Engineer: The target is an ABM domain-containing protein from Chloroflexota.

Target sequence: MICYTTTFLAVPGFEKEVMTILREHVKQSKKEQGLIASQAYRSETEPRRFFVYHVFTDSADNDVRRATKFYGEYILASLHGMFDTESLLMDRYQPITEVDSRHLKTTGA

Starting minibinder sequence: GVIKMTISRVKVRDENGNIVEKKMVVFYGESGQAMAFIIDPSEVTDETLAKLRKEFEEFLKAKAQ

Predicted complex (target, then binder):
């Protein structure tokens, strides 16, 4: 199990559009095979800065290209022209606690 | 179809904890499909870019079905 993190700056004036797209991408990412969890955040101190993470099931897939391919399919295509690519930083983390994506369901209606 | 390509600098934390510069090559299809490749700066060559473009073309064919 591996967590890929990404941070970047939105182009000035596109912050709200980036938020909207990231909300939709996190929602759609739950359908991606091998992806356990994803969340997106906006910095409170740098309003143009965003942080996104993706947790994948297979740590043997430490291949940066697989994580980048998922990122390219969901985020880069939708964010075309809306972020500063030179501000992009990708990093990798091992989860140290259990990742639980199941508690997001709404039941009892 | 028309395929567009961009090459940008990106930063990646390596296995020693150092932030290193890489190149991000992104291909874009006409319908908003995209694929990104992160490679070493020394790998930005015509040969490598052609191989990556072919990989993206195969991805587009798979998506068209």
């Amino acid at each position: 199990m591996i967590c890929y993190t990404t941070t970047f700056l939105a182009v000035p004036g596109f912050e709200k559009e980036v938020m909207t797209i990231l909300r939709e991408h996190v929602k759609q990412s739950k359908k991606e095979q091998g992806l356990i969890a994803s969340q997106a955040y906006r910095s409170e101190t740098e309003p143009r800065r965003f942080f996104v993470y993706h947790v994948f099931t297979d740590s043997a897939d430490n291949d940066v290209r697989r994580a980048t391919k998922f990122y390219g399919e969901y985020i880069l295509a939708s964010l075309h022209g809306m972020f500063d690519t030179e501000s992009l930083l990708m990093d990798r983390y091992q989860p140290i606690t259990e990742v639980d994506s199941r508690h997001l369901k709404t039941t009892g209606a | 179809g028309v395929i567009k390509m961009t090459i940008s600098r990106v930063k990646v934390r390596d296995e020693n904890g150092n932030i290193v510069e890489k190149k991000m090559v992104v291909f874009y299809g006409e319908s908003g499909q995209a694929m990104a490749f992160i490679i070493d700066p020394s790998e930005v060559t015509d040969e490598t870019l052609a191989k990556l473009r072919k990989e993206f073309e195969e991805f587009l064919k798979a998506k068209a079905q």

Analyst: All structures and binding effects here are predicted by computation, not measured in a laboratory.

Engineer: What do the binder mutations R13Y, D14M and F59L do together?

Analyst: Predicted binding is reduced. Two charged residues in the first strand become uncharged, and a helix side chain shrinks. Neither this variant nor the starting design has a reliable placement on the target, so contacts cannot explain the decline.

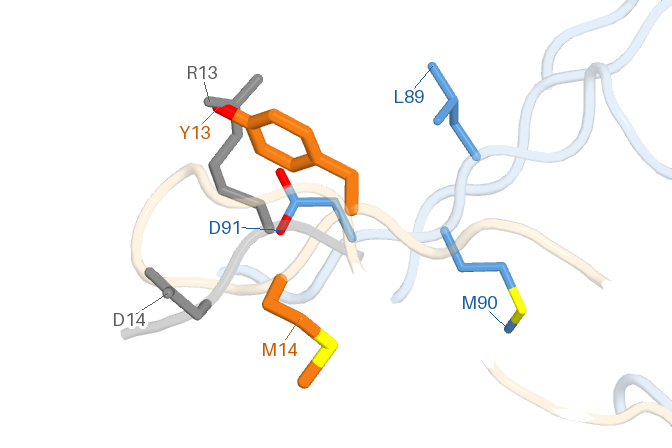
R13Y and D14M near target Leu89, Met90 and Asp91, with old side chains gray, new ones orange and target residues blue. Dashes in these pictures mark polar contacts in a single prediction; the text counts only contacts that most of the models share.

Engineer: What about I19Y in the second strand with F37R in the third?

Analyst: Computed binding goes down. Both replace hydrophobic side chains with more polar ones, but the docking remains uncertain and the cause unclear.

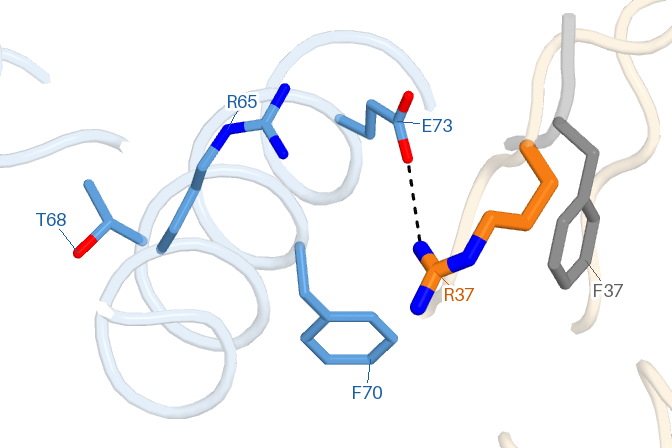
F37R near target Arg65, Thr68, Phe70 and Glu73.

Engineer: And E30D, in a loop?

Analyst: Predicted binding is essentially unchanged. The side chain shortens but keeps its charge, and there is still no dependable binding position. The starting design remains the parent sequence.

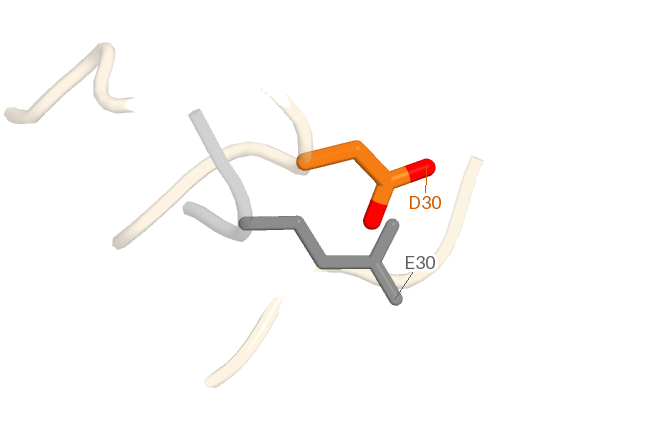
E30D, with no target residue close enough to draw.

Engineer: How does E15D, in a loop, fare with M24L in the second strand?

Analyst: The modelled interaction gets much stronger, and a well-defined complex emerges. Binder Asp15 forms a salt bridge with target Arg92, while binder Leu24 rests against Leu76 in a target helix. Both new side chains are less flexible, which may help hold these contacts, though their contributions cannot be separated. This becomes the parent sequence.

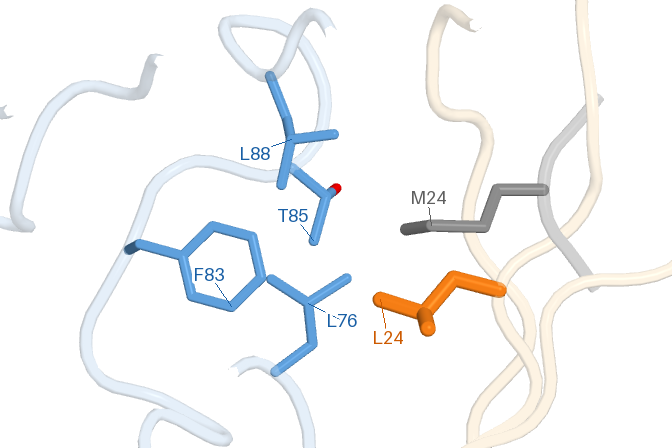
M24L near target Leu76, Phe83, Thr85 and Leu88.

Engineer: What happens with V10I and I38K?

Analyst: Computed binding falls sharply. In the parent sequence, Val10 in the first strand touches target Leu88. Binder Ile38, in the third, lies against target Glu73 and Met90 and makes a backbone hydrogen bond to Glu73. The variant has no clear docking position. A charged lysine may suit the nonpolar Met90 poorly, but either mutation could be responsible.

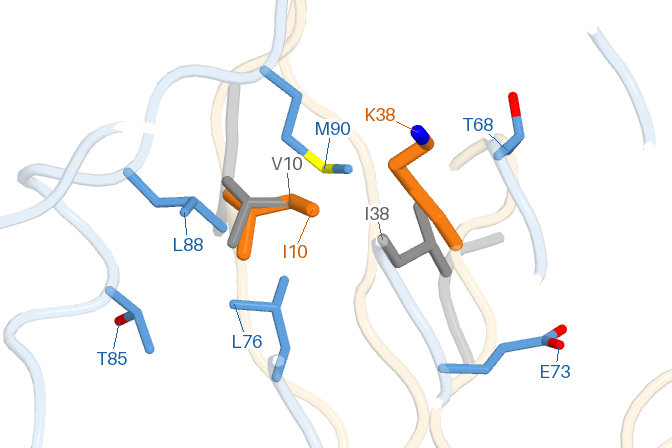
I38K and V10I near target Glu73, Leu76, Leu88 and Met90.

Engineer: How about T6N, R13K and A36H?

Analyst: Predicted binding is greatly reduced, and the placement becomes unreliable. Binder Thr6 normally touches target His80, and binder Ala36 sits against Glu73 and Ala77 on the target helix. Binder Arg13 pairs backbones with target Met90 and forms a salt bridge with Asp91. Histidine could crowd the helix, or lysine could meet Asp91 less well despite keeping the charge.

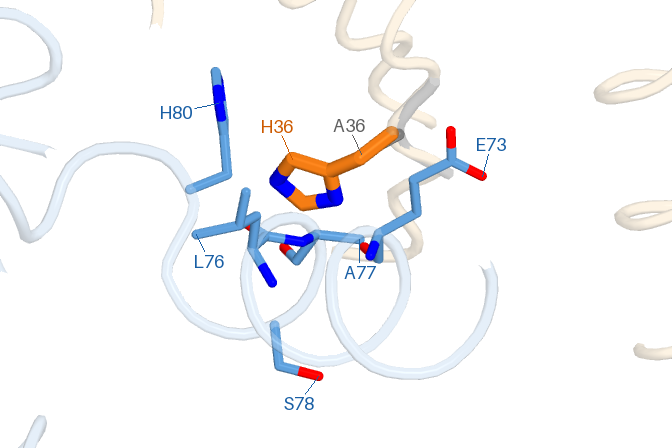
A36H laid onto the parent sequence's pose, near target Glu73, Leu76, Ala77 and His80.

Engineer: What do V12F and I38M give?

Analyst: A far weaker modelled interaction, with no settled arrangement. Binder Val12 and Ile38 both contact target Met90 in the parent sequence. Their replacements are hydrophobic too, which suggests that size and shape matter around this methionine.

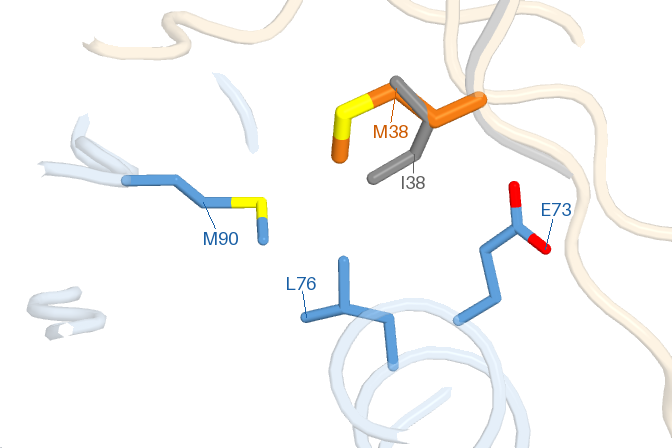
I38M laid onto the parent sequence's pose, near target Glu73, Leu76 and Met90.

Engineer: And V10I alone?

Analyst: Predicted binding is improved. Like valine, binder Ile10 lies against target Leu88, and its extra carbon plausibly fills that hydrophobic contact better. This points to I38K as the likely problem in the earlier pair. V10I joins the parent sequence.

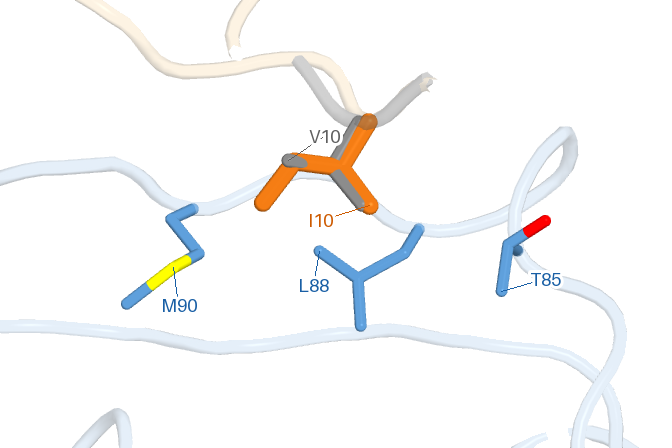
V10I near target Thr85, Leu88 and Met90.

Engineer: What does M35Q do in the third strand?

Analyst: Computed binding stays about level. Methionine and glutamine both only graze target Ala77, so their difference in polarity probably matters little. The parent sequence keeps Met35.

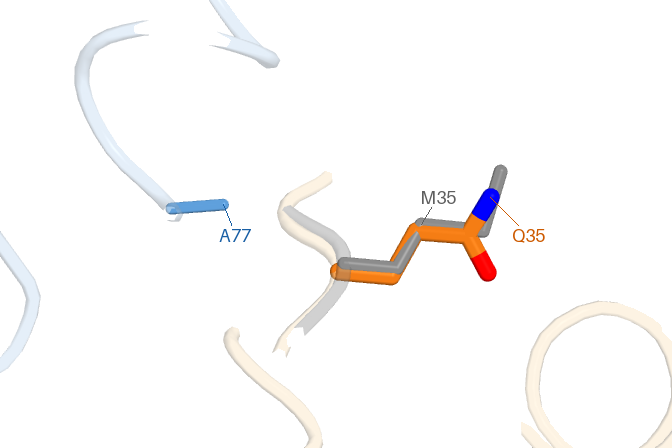
M35Q near target Ala77.

Engineer: What about D15Q, V26S and M35I?

Analyst: The modelled interaction weakens greatly. Neutral Gln15 on the binder only brushes target Arg92, with no salt bridge, and the small, polar Ser26 loses valine's contact with target His80. Binder Ile35 now meets target Lys69, and binder Tyr28 gains a hydrogen bond to His80. However, binder Ala36 leaves target Ala77, and binder Ile38 loses its hydrogen bond to Glu73. The losses apparently outweigh the gains.

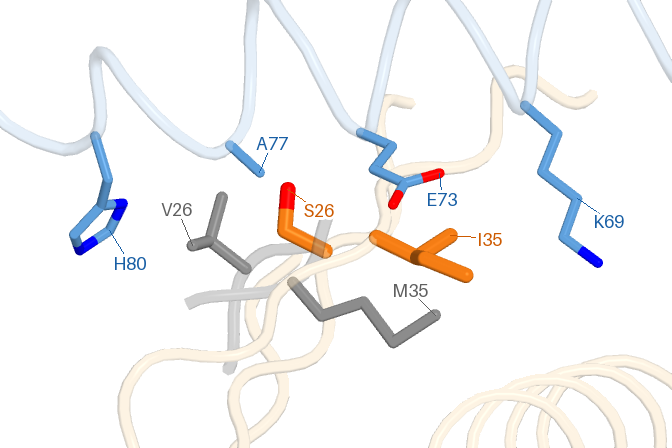
M35I and V26S near target Lys69, Glu73, Ala77 and His80.

Engineer: How do R13A and I38T fare?

Analyst: Predicted binding drops steeply, leaving the docking uncertain. Alanine cannot reproduce arginine's salt bridge with target Asp91. Threonine is branched like isoleucine but smaller and polar, so it probably covers target Met90 less well. Either could account for the drop.

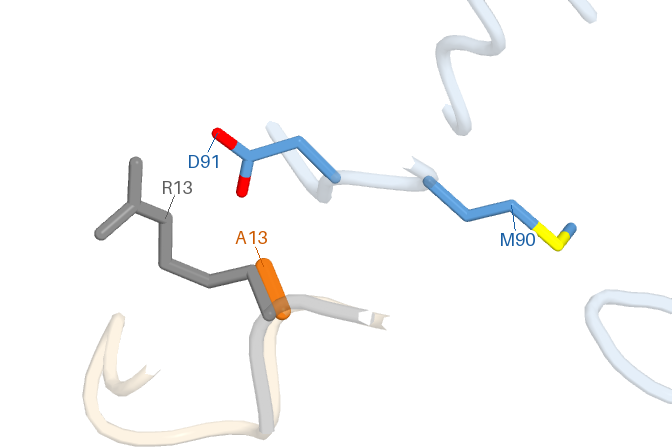
R13A near target Met90 and Asp91.

Engineer: And V12L with R13E?

Analyst: Computed binding goes far down, and no trustworthy complex forms. Glutamate replaces the positive partner of target Asp91 with a negative charge, which would be expected to repel it. Leucine also reshapes the side chain that meets target Met90, so charge may be only part of the explanation.

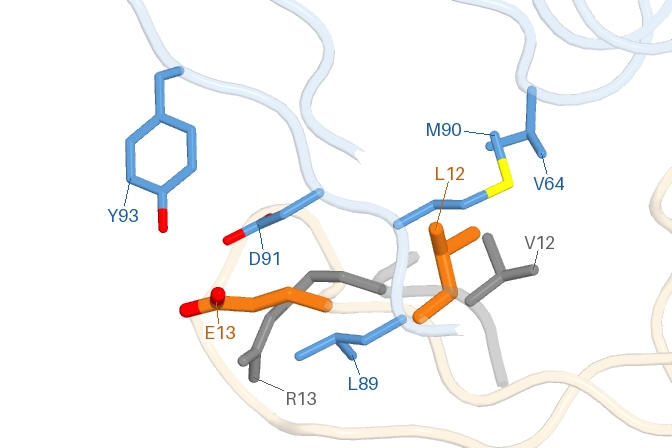
R13E and V12L near target Leu89, Met90, Asp91 and Tyr93.

Engineer: What comes of V12E, Y28R and A36I?

Analyst: The modelled interaction is much weaker, and the binder shifts. Its Glu12 still touches target Met90, putting a charge against a nonpolar side chain. Binder Arg28 trades tyrosine's contact with target His80 for Ala77, hydrogen bonding to that residue's backbone. Binder Ile36 meets target Thr68, Gly72 and Leu76 instead of Glu73 and Ala77, while binder Ile38 leaves Glu73 for Thr68. Extra bulk at position 36 may push the binder along the helix, though this variant does not isolate it.

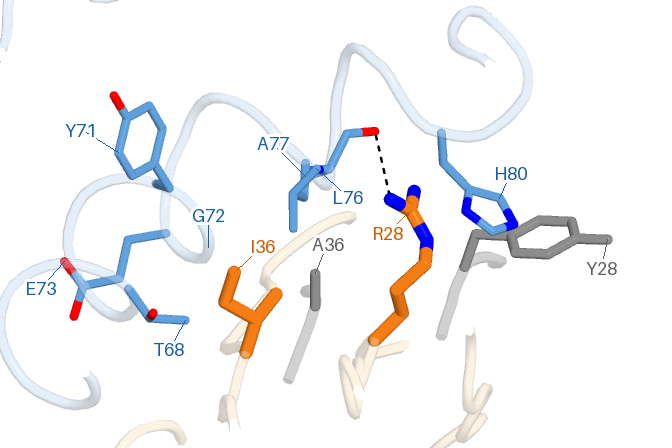
A36I and Y28R near target Thr68, Gly72, Glu73, Leu76, Ala77 and His80.

Engineer: What does I38L do by itself?

Analyst: Predicted binding is greatly reduced, and the binder has no reliable placement. Leucine matches isoleucine in size and hydrophobicity but branches farther from the backbone. Isoleucine's shape probably suits the space by target Glu73 and Met90, or better supports the binder's strand. That fits the poor results of the variants carrying lysine, methionine or threonine here.

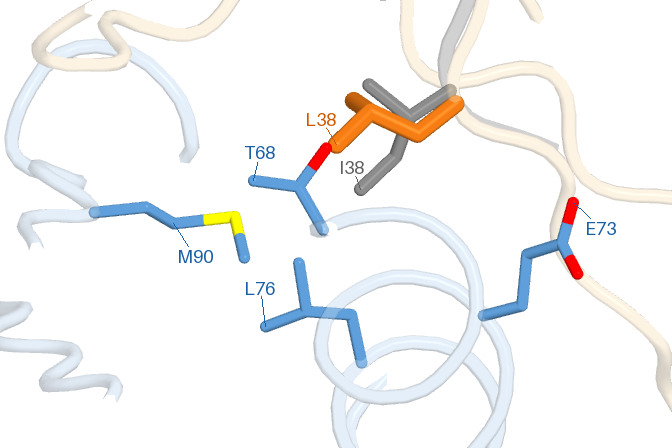
I38L near target Thr68, Glu73, Leu76 and Met90.

Engineer: What about R9S and K11E in the first strand?

Analyst: Computed binding goes down heavily, with no defined docking. In the parent sequence, Arg9 forms a salt bridge with target Glu86. Binder Lys11 lies against target Leu89 and makes backbone hydrogen bonds with Leu88 and Met90, pairing the two proteins' strands. Serine cannot make the salt bridge, and glutamate adds negative charge near an acidic stretch of the target, so both may contribute.

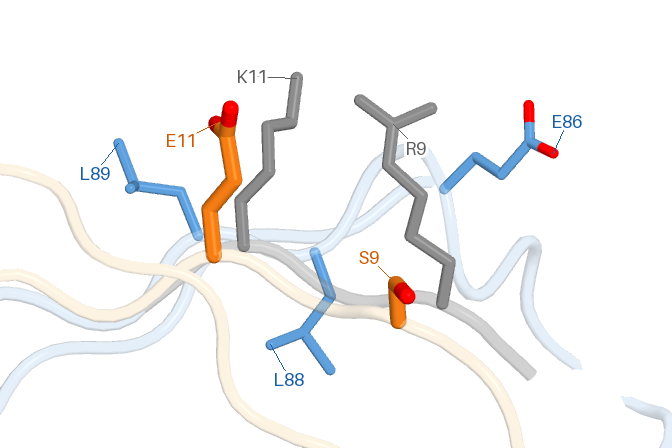
K11E and R9S near target Glu86, Leu88 and Leu89.

Engineer: How do V2E, S8G and D40A turn out?

Analyst: The modelled interaction gets stronger. Binder loop positions 2 and 40 have no lasting target contact before or after. In the first strand, Gly8 only skims target Thr85, which serine rests against. Meanwhile, binder Ile10 gains contact with Thr85, binder Arg9 packs against target Glu86, and binder Leu24 reaches target Phe83. Removing the serine side chain may let its neighbours settle closer, but the credit belongs to the set. All three enter the parent sequence.

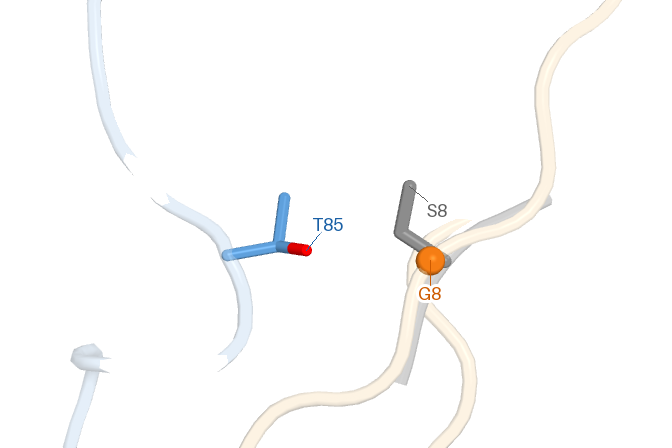
S8G near target Thr85.

Engineer: And T6S, K11R and E21P?

Analyst: Predicted binding is practically unchanged. Binder Ser6 has less contact with target His80 than threonine does. Binder Arg11 preserves lysine's positive charge, its backbone pairing with target Leu88 and Met90, and its contact with Leu89. Binder position 21 makes no consistent target contact as glutamate or proline. The parent sequence stays as it is.

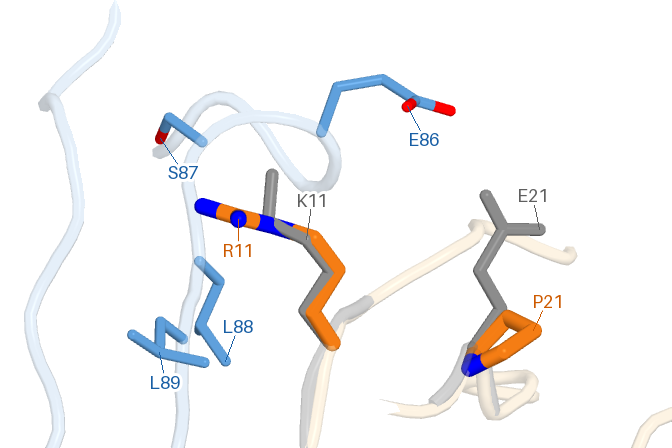
K11R and E21P near target Glu86, Ser87, Leu88 and Leu89.

Engineer: Which design is best overall?

Analyst: The one carrying V2E, S8G, V10I, E15D, M24L and D40A. Its predicted binding is far better than the starting design's, and its interface is modelled with confidence.

Final sequence: GEIKMTIGRIKVRDDNGNIVEKKLVVFYGESGQAMAFIIAPSEVTDETLAKLRKEFEEFLKAKAQ

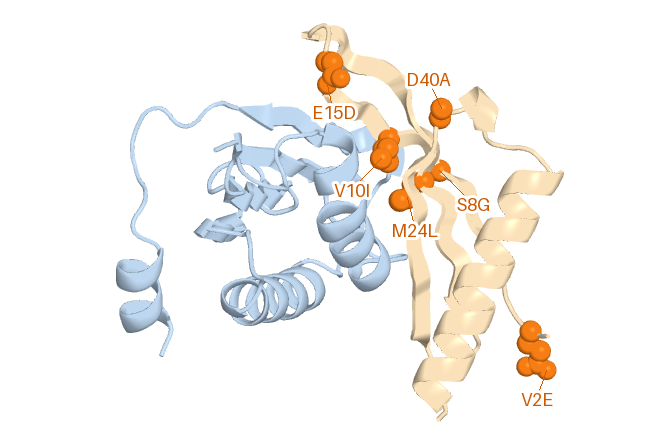
The final complex, with the target pale blue, the binder pale orange and side chains that differ from the start as orange spheres.

Engineer: What does this target want from a binder?

Analyst: The predictions favor a strand whose backbone pairs with target Leu88 and Met90 through binder positions 11 and 13, with lysine or arginine at 11. Complementary charges flank this pairing: binder Arg9 meets target Glu86, Arg13 meets Asp91, and Asp15 meets Arg92.

They also favor closely fitted hydrophobic side chains: binder Ile10 against target Thr85 and Leu88, Val12 against Met90, Ile19 against Leu89, Leu24 against Leu76 and Phe83, and especially Ile38 against Glu73 and Met90. Small alanines at binder positions 34 and 36 face target Ala77, while binder Thr6, Val26 and Tyr28 gather around His80.

They disfavor replacing Ile38, even with leucine. On less direct evidence from combined mutations, they also disfavor breaking the salt bridges, enlarging Ala36, or putting bulk or charge at binder position 12.